Interviewer: The target is subunit F of an archaeal V-type ATP synthase: MLLRKLMDGCLNLKVAAVGDPVFISGFMLAGAEGFEATSGEEVIKLVRELTESGRYGLVVLPERFVEETKELRSKLIREGRIVPIFAFIPDYTGVKGRRVEELKRSISLAVGAELKL

The starting antibody Fv is: VH: QVQLVQSGAEVKKPGASVKVSCKASGYDILKANIHWVRQAPGQGLEWMGRINPKYDLPKYAPRLQDRVTMTRDTSTSTVYMELSSLRSEDTAVYYCARDEATKGPDYDAMAYWGQGTTVTVSS VL: DVVMTQSPLSLPVTLGQPASISCKSSQSLLDDYGYNRLNWFQQRPGQSPRRLIYKASTRSSGVPDRFSGSGSGTDFTLKISRVEAEDVGVYYCMQDVEVPYTFGQGTRLEIK

Where do they meet?

Designer: Mainly along a target helix bearing Lys45, Arg48, Glu49 and Glu52, with a hydrophobic patch where Leu46 adjoins Phe35 of a strand. All structures and outcomes here are predictions, not experimental results. Antibody residues are marked HC or LC, for heavy or light chain, and numbered sequentially along each; unmarked residues are the target's. Each round starts from the best design so far, the parent.

Interviewer: HC Tyr55 rests against Phe35 and Leu46 and hydrogen-bonds to the Glu36 backbone. Does HC Tyr55Lys lose or gain affinity?

Designer: It loses a great deal of predicted affinity, and no reliable pose emerges. Lysine probably cannot replace an aromatic ring on that hydrophobic patch.

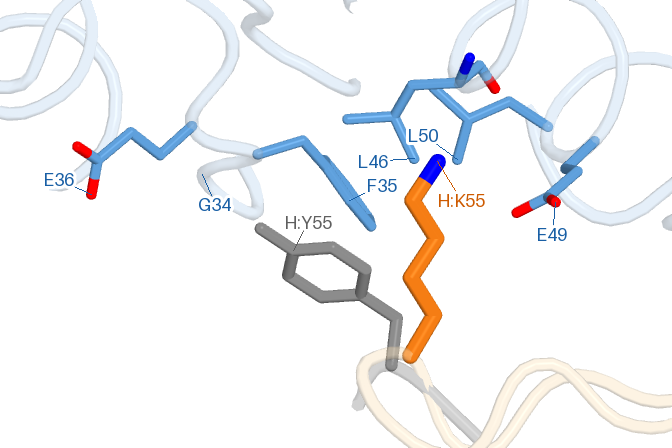
HC Tyr55Lys near Phe35, Glu36 and Leu46, with the old side chain gray, the new orange and target residues blue. These views use one predicted model apiece and draw its polar contacts as dashes; the text counts only contacts that most of the models share.

Interviewer: HC Asp106 has no steady target contact. Does HC Asp106Ile qualify as an improvement?

Designer: It doesn't; predicted binding is about flat, so the parent stays. The isoleucine grazes Lys45 and Arg48, HC Thr102 and HC Gly104 gain backbone hydrogen bonds to Lys45, and HC Pro105 meets Ile44. Extra contacts need not mean a better design.

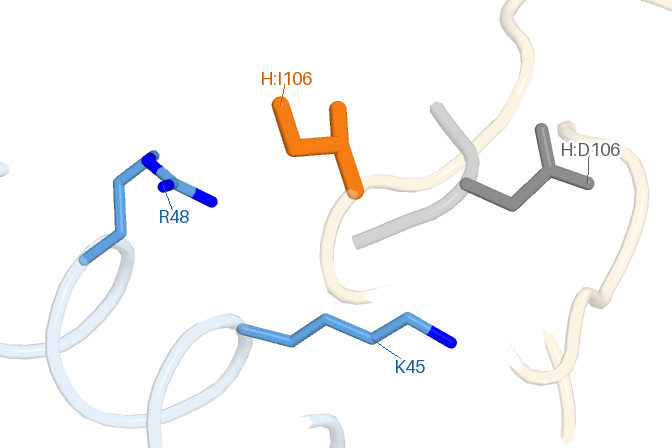
HC Asp106Ile beside Lys45 and Arg48.

Interviewer: HC Asn52 lies against Glu49 and hydrogen-bonds to it. What is the expected outcome of HC Asn52His?

Designer: Binding is likely to be severely impaired, with no dependable pose. The larger ring may not fit where the small amide reaches Glu49.

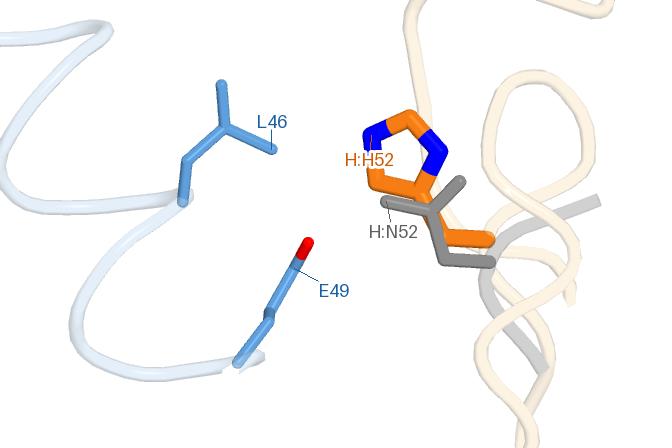
HC Asn52His with Leu46 and Glu49.

Interviewer: HC Tyr107 leans on Arg48 and hydrogen-bonds to it, while HC Asp106 lacks a steady partner. Is HC Tyr107Asp together with HC Asp106Ile likely to strengthen binding?

Designer: Yes, that is the prediction, and this becomes the parent. HC Asp107 packs against Lys45 and forms a salt bridge with it, and the contacts seen with HC Asp106Ile alone return. Since that change was neutral by itself, the charge pairing probably makes the difference.

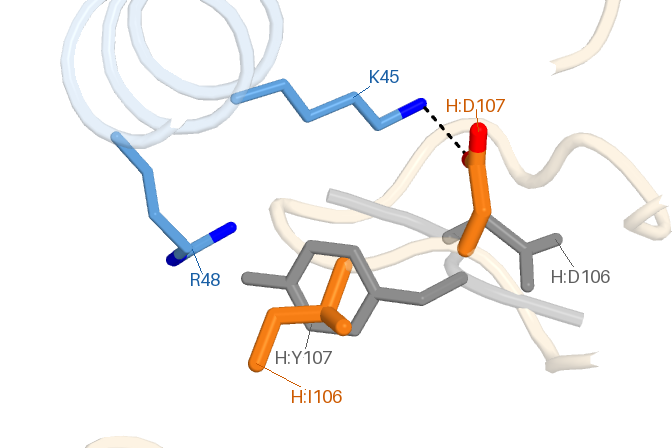
HC Tyr107Asp and HC Asp106Ile beside Lys45 and Arg48.

Interviewer: HC Leu57 now nestles against Glu49, Leu50 and Ser53. Assess whether HC Leu57Ala gains or loses affinity.

Designer: It is expected to lose affinity. Alanine keeps only Ser53 and the pose shifts. HC Tyr55 finds extra contacts, but HC Asn33 and HC Asn52 lose their hydrogen bonds to Glu49. Leucine's bulk seems to hold the interface in register.

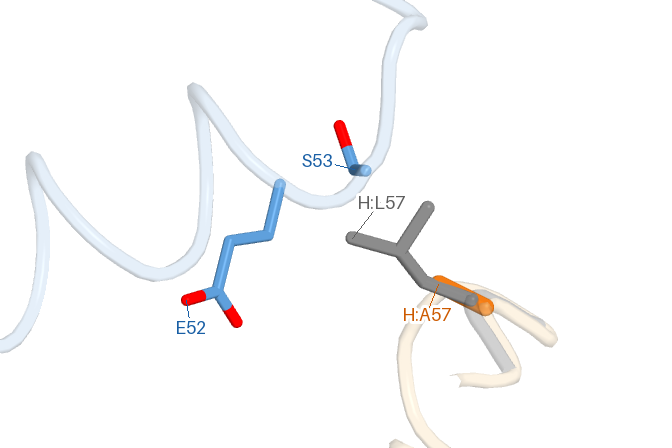
HC Leu57Ala with Glu52 and Ser53.

Interviewer: HC Ile106 only brushes Lys45 and Arg48. Does HC Ile106Gly lose or gain against the parent?

Designer: It loses predicted affinity. Just a light touch on Lys45 remains. Because aspartate and isoleucine fare alike in the earlier comparison, glycine's flexibility may matter more than the missing contact.

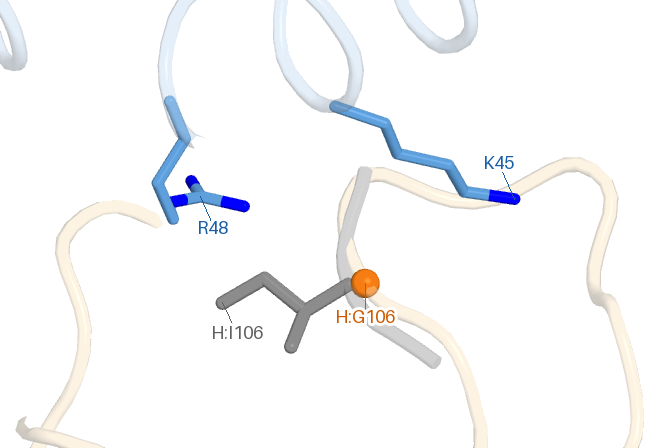
HC Ile106Gly near Lys45 and Arg48.

Interviewer: HC Asp107 holds the salt bridge to Lys45. If I want only improvements, does HC Asp107Arg qualify?

Designer: It doesn't; computed binding falls sharply, and the antibody cannot be placed with confidence. Reversing the charge probably turns attraction into repulsion beside Lys45 and Arg48.

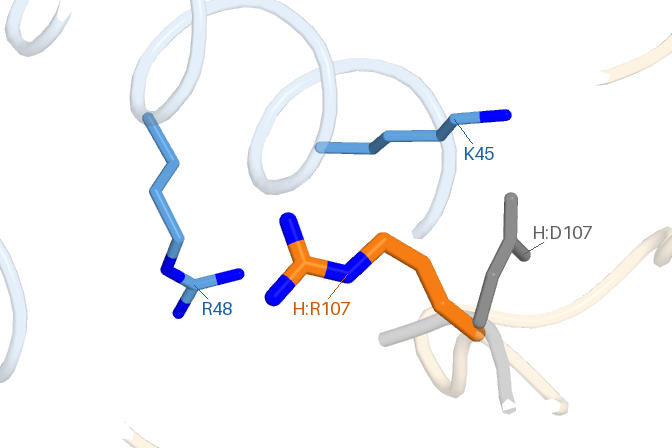
HC Asp107Arg with Lys45 and Arg48.

Interviewer: Back to HC Tyr55, on Phe35, Leu46 and the Glu36 backbone. Report the expected outcome of HC Tyr55Gly.

Designer: Likely far worse than the parent, without a trustworthy pose. Glycine and lysine both lack the ring and hydroxyl, which suggests that tyrosine's combination of packing and hydrogen bonding anchors this loop.

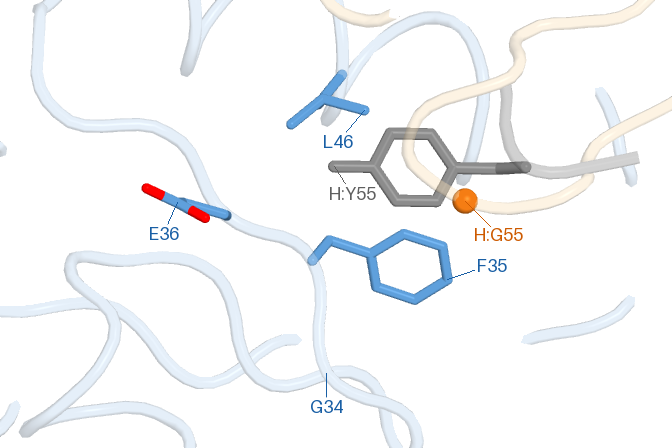
HC Tyr55Gly near Phe35, Glu36 and Leu46.

Interviewer: HC Leu57 contacts Glu49, Leu50 and Ser53. Is HC Leu57Arg likely to strengthen binding?

Designer: No, it is predicted to weaken it greatly, leaving the pose uncertain. Despite the nearby Glu49, a long, charged side chain probably sits poorly against Leu50. Taken with alanine, this points to a need for nonpolar bulk.

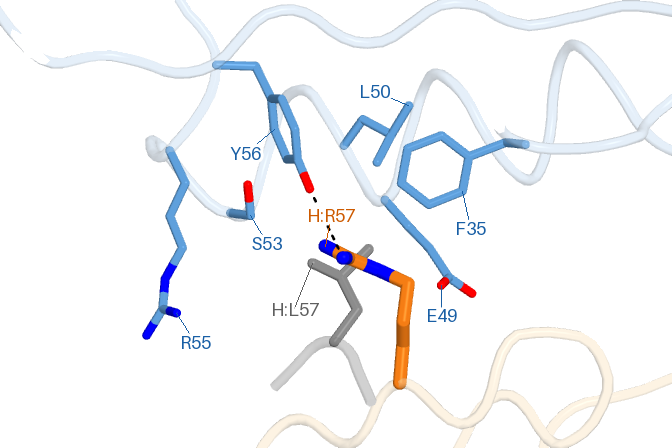
HC Leu57Arg among Phe35, Glu49, Leu50 and Ser53.

Interviewer: LC Thr58 makes no lasting contact with the target. Would you expect LC Thr58Asp to gain or lose affinity?

Designer: It is expected to gain, and it joins the parent. The aspartate has no steady contact either. Elsewhere, LC Tyr33 gains a hydrogen bond to Arg48 and HC Pro105 leaves Ile44. Longer-range electrostatics might contribute, but the contacts give no clear explanation.

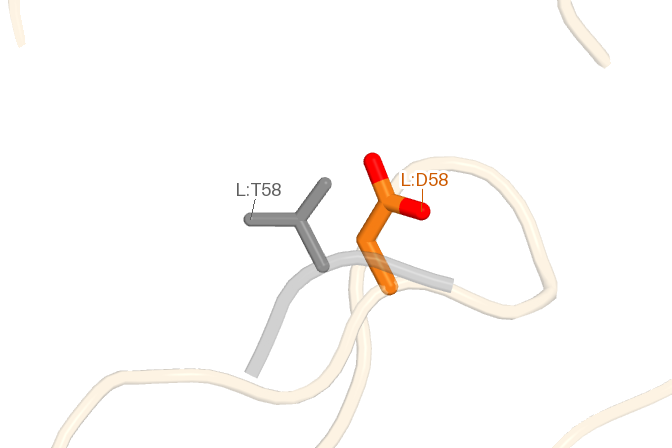
LC Thr58Asp, with no target residue close enough to show.

Interviewer: HC Asn52 hydrogen-bonds to Glu49, and HC Thr102 to Lys45 through its own backbone. Is HC Asn52Ser with HC Thr102Val a loss or a gain?

Designer: A loss in modelled affinity. Valine keeps the backbone bond, but serine lets go of Glu49. HC Arg50 picks up a salt bridge to Glu49 and HC Pro105 regains Ile44, while LC Tyr33 loses Arg48 and LC Val99 loses Glu52. Serine may be too short, though the two changes cannot be separated.

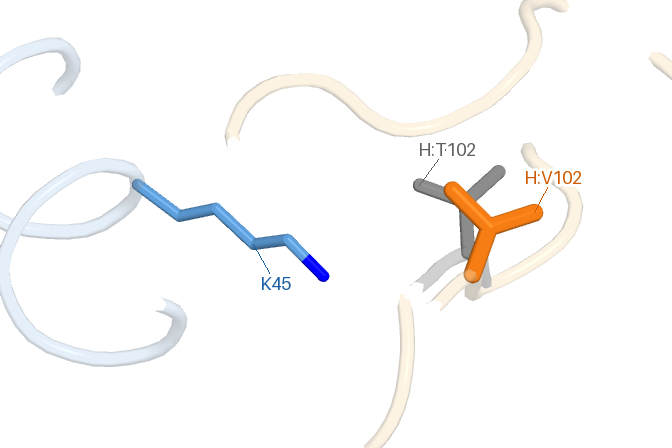
HC Thr102Val beside Lys45.

Interviewer: HC Asp107 still pairs with Lys45. Does the reversal, HC Asp107Tyr, make the cut?

Designer: It doesn't; predicted binding drops steeply. Tyrosine lies against Lys45 without the salt bridge. HC Ile106 and LC Tyr33 lose contacts with Arg48, and HC Lys54 loses its bridge to Glu42. Like the arginine result, this suggests that the negative charge matters.

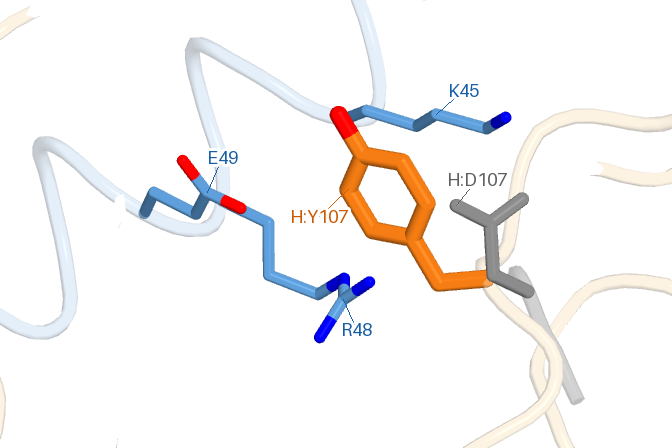
HC Asp107Tyr with Lys45, Arg48 and Glu49.

Interviewer: The backbones of HC Thr102 and HC Gly104 both hydrogen-bond to Lys45. What is expected of HC Thr102Ile with HC Gly104Asp?

Designer: Binding is predicted to be impaired. Both bonds disappear and the pose moves, with HC Pro105 losing its backbone bond to Arg48. A new salt bridge from HC Asp99 to Lys45 does not compensate. Either change, or both, may distort the loop.

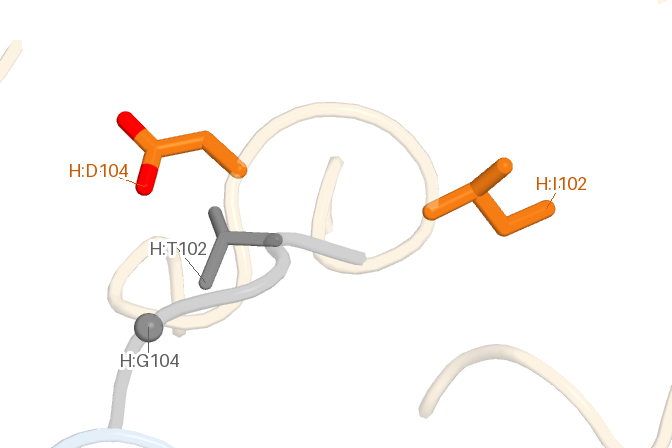
HC Thr102Ile and HC Gly104Asp, with no target residue near enough to draw.

Interviewer: HC Asn33 hydrogen-bonds to Glu49. Is HC Asn33Asp likely to strengthen binding?

Designer: No, modelled binding is much weaker. Aspartate is nearly the same shape, but it replaces a hydrogen-bond donor with a negative charge beside Glu49, so repulsion is the likely cause. HC Leu57 also trades Glu49 for Phe35, and HC Ile106 and LC Tyr33 lose contacts with Arg48.

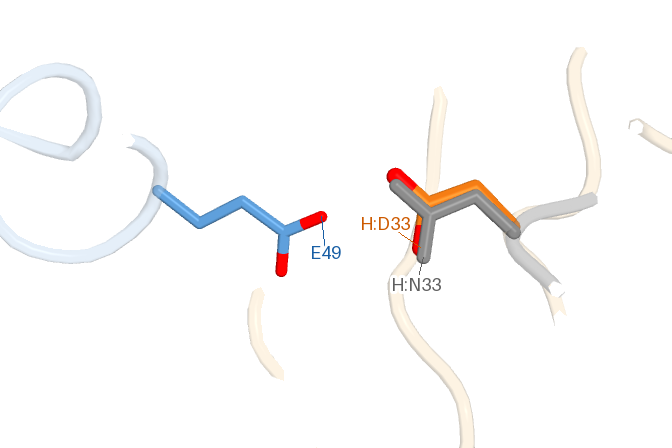
HC Asn33Asp beside Glu49.

Interviewer: HC Pro58 has no consistent target contact. Assess HC Pro58Leu for gain or loss.

Designer: It is predicted to gain affinity and is kept. The leucine only skims Glu52 and Ser53, but neighboring HC Leu57 now reaches Phe35 and Tyr56, and HC Pro105 meets Glu41. Salt bridges from HC Lys54 to Glu42 and LC Asp32 to Arg78 go, as does HC Lys59's hydrogen bond to the Glu52 backbone. Removing the rigid proline may let the loop settle onto the hydrophobic patch.

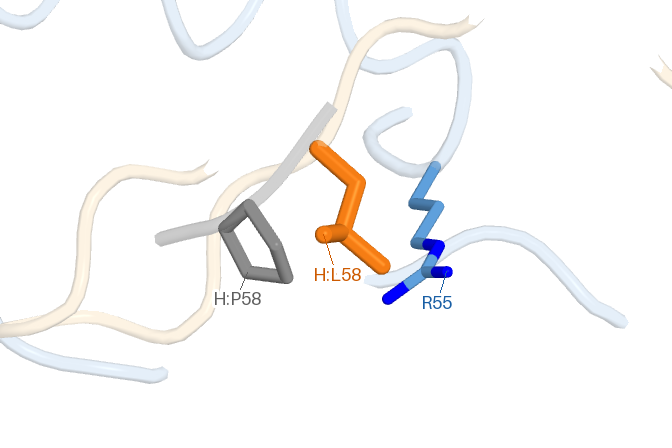
HC Pro58Leu near Arg55.

Interviewer: Which design is best overall?

Designer: The one carrying HC Pro58Leu, HC Asp106Ile, HC Tyr107Asp and LC Thr58Asp. It has a confidently modelled interface and is predicted to bind far better than the start: VH: QVQLVQSGAEVKKPGASVKVSCKASGYDILKANIHWVRQAPGQGLEWMGRINPKYDLLKYAPRLQDRVTMTRDTSTSTVYMELSSLRSEDTAVYYCARDEATKGPIDDAMAYWGQGTTVTVSS VL: DVVMTQSPLSLPVTLGQPASISCKSSQSLLDDYGYNRLNWFQQRPGQSPRRLIYKASDRSSGVPDRFSGSGSGTDFTLKISRVEAEDVGVYYCMQDVEVPYTFGQGTRLEIK

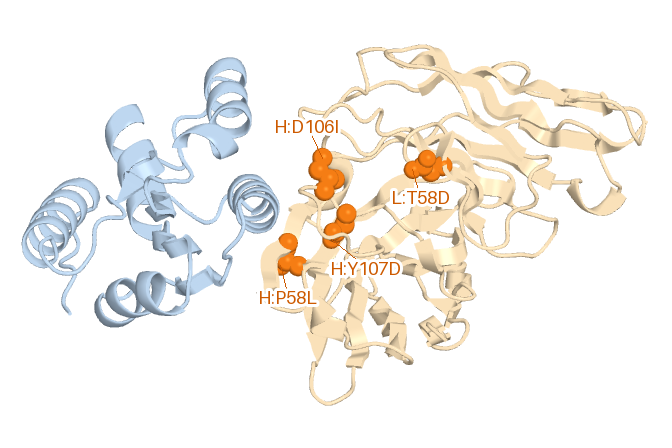
The final complex, with the target pale blue, the antibody pale orange and side chains that differ from the start as orange spheres.

Interviewer: What does this target want from a binder?

Designer: The predictions favor covering the hydrophobic patch, with tyrosine at HC 55 on Phe35 and Leu46, and leucine at HC 57 on Phe35, Leu50 and Tyr56. Facing Glu49, they favor compact, neutral hydrogen-bond donors, the asparagines at HC 33 and HC 52. Lys45 is best served by an acidic side chain at HC 107 and backbone hydrogen bonds from HC 102 and HC 104. Leucine at HC 58 and aspartate at LC 58 appear to help indirectly.

They disfavor like charges facing Lys45 or Glu49, positive or very small side chains at HC 55 and HC 57, histidine at HC 52, glycine at HC 106 and tyrosine at HC 107.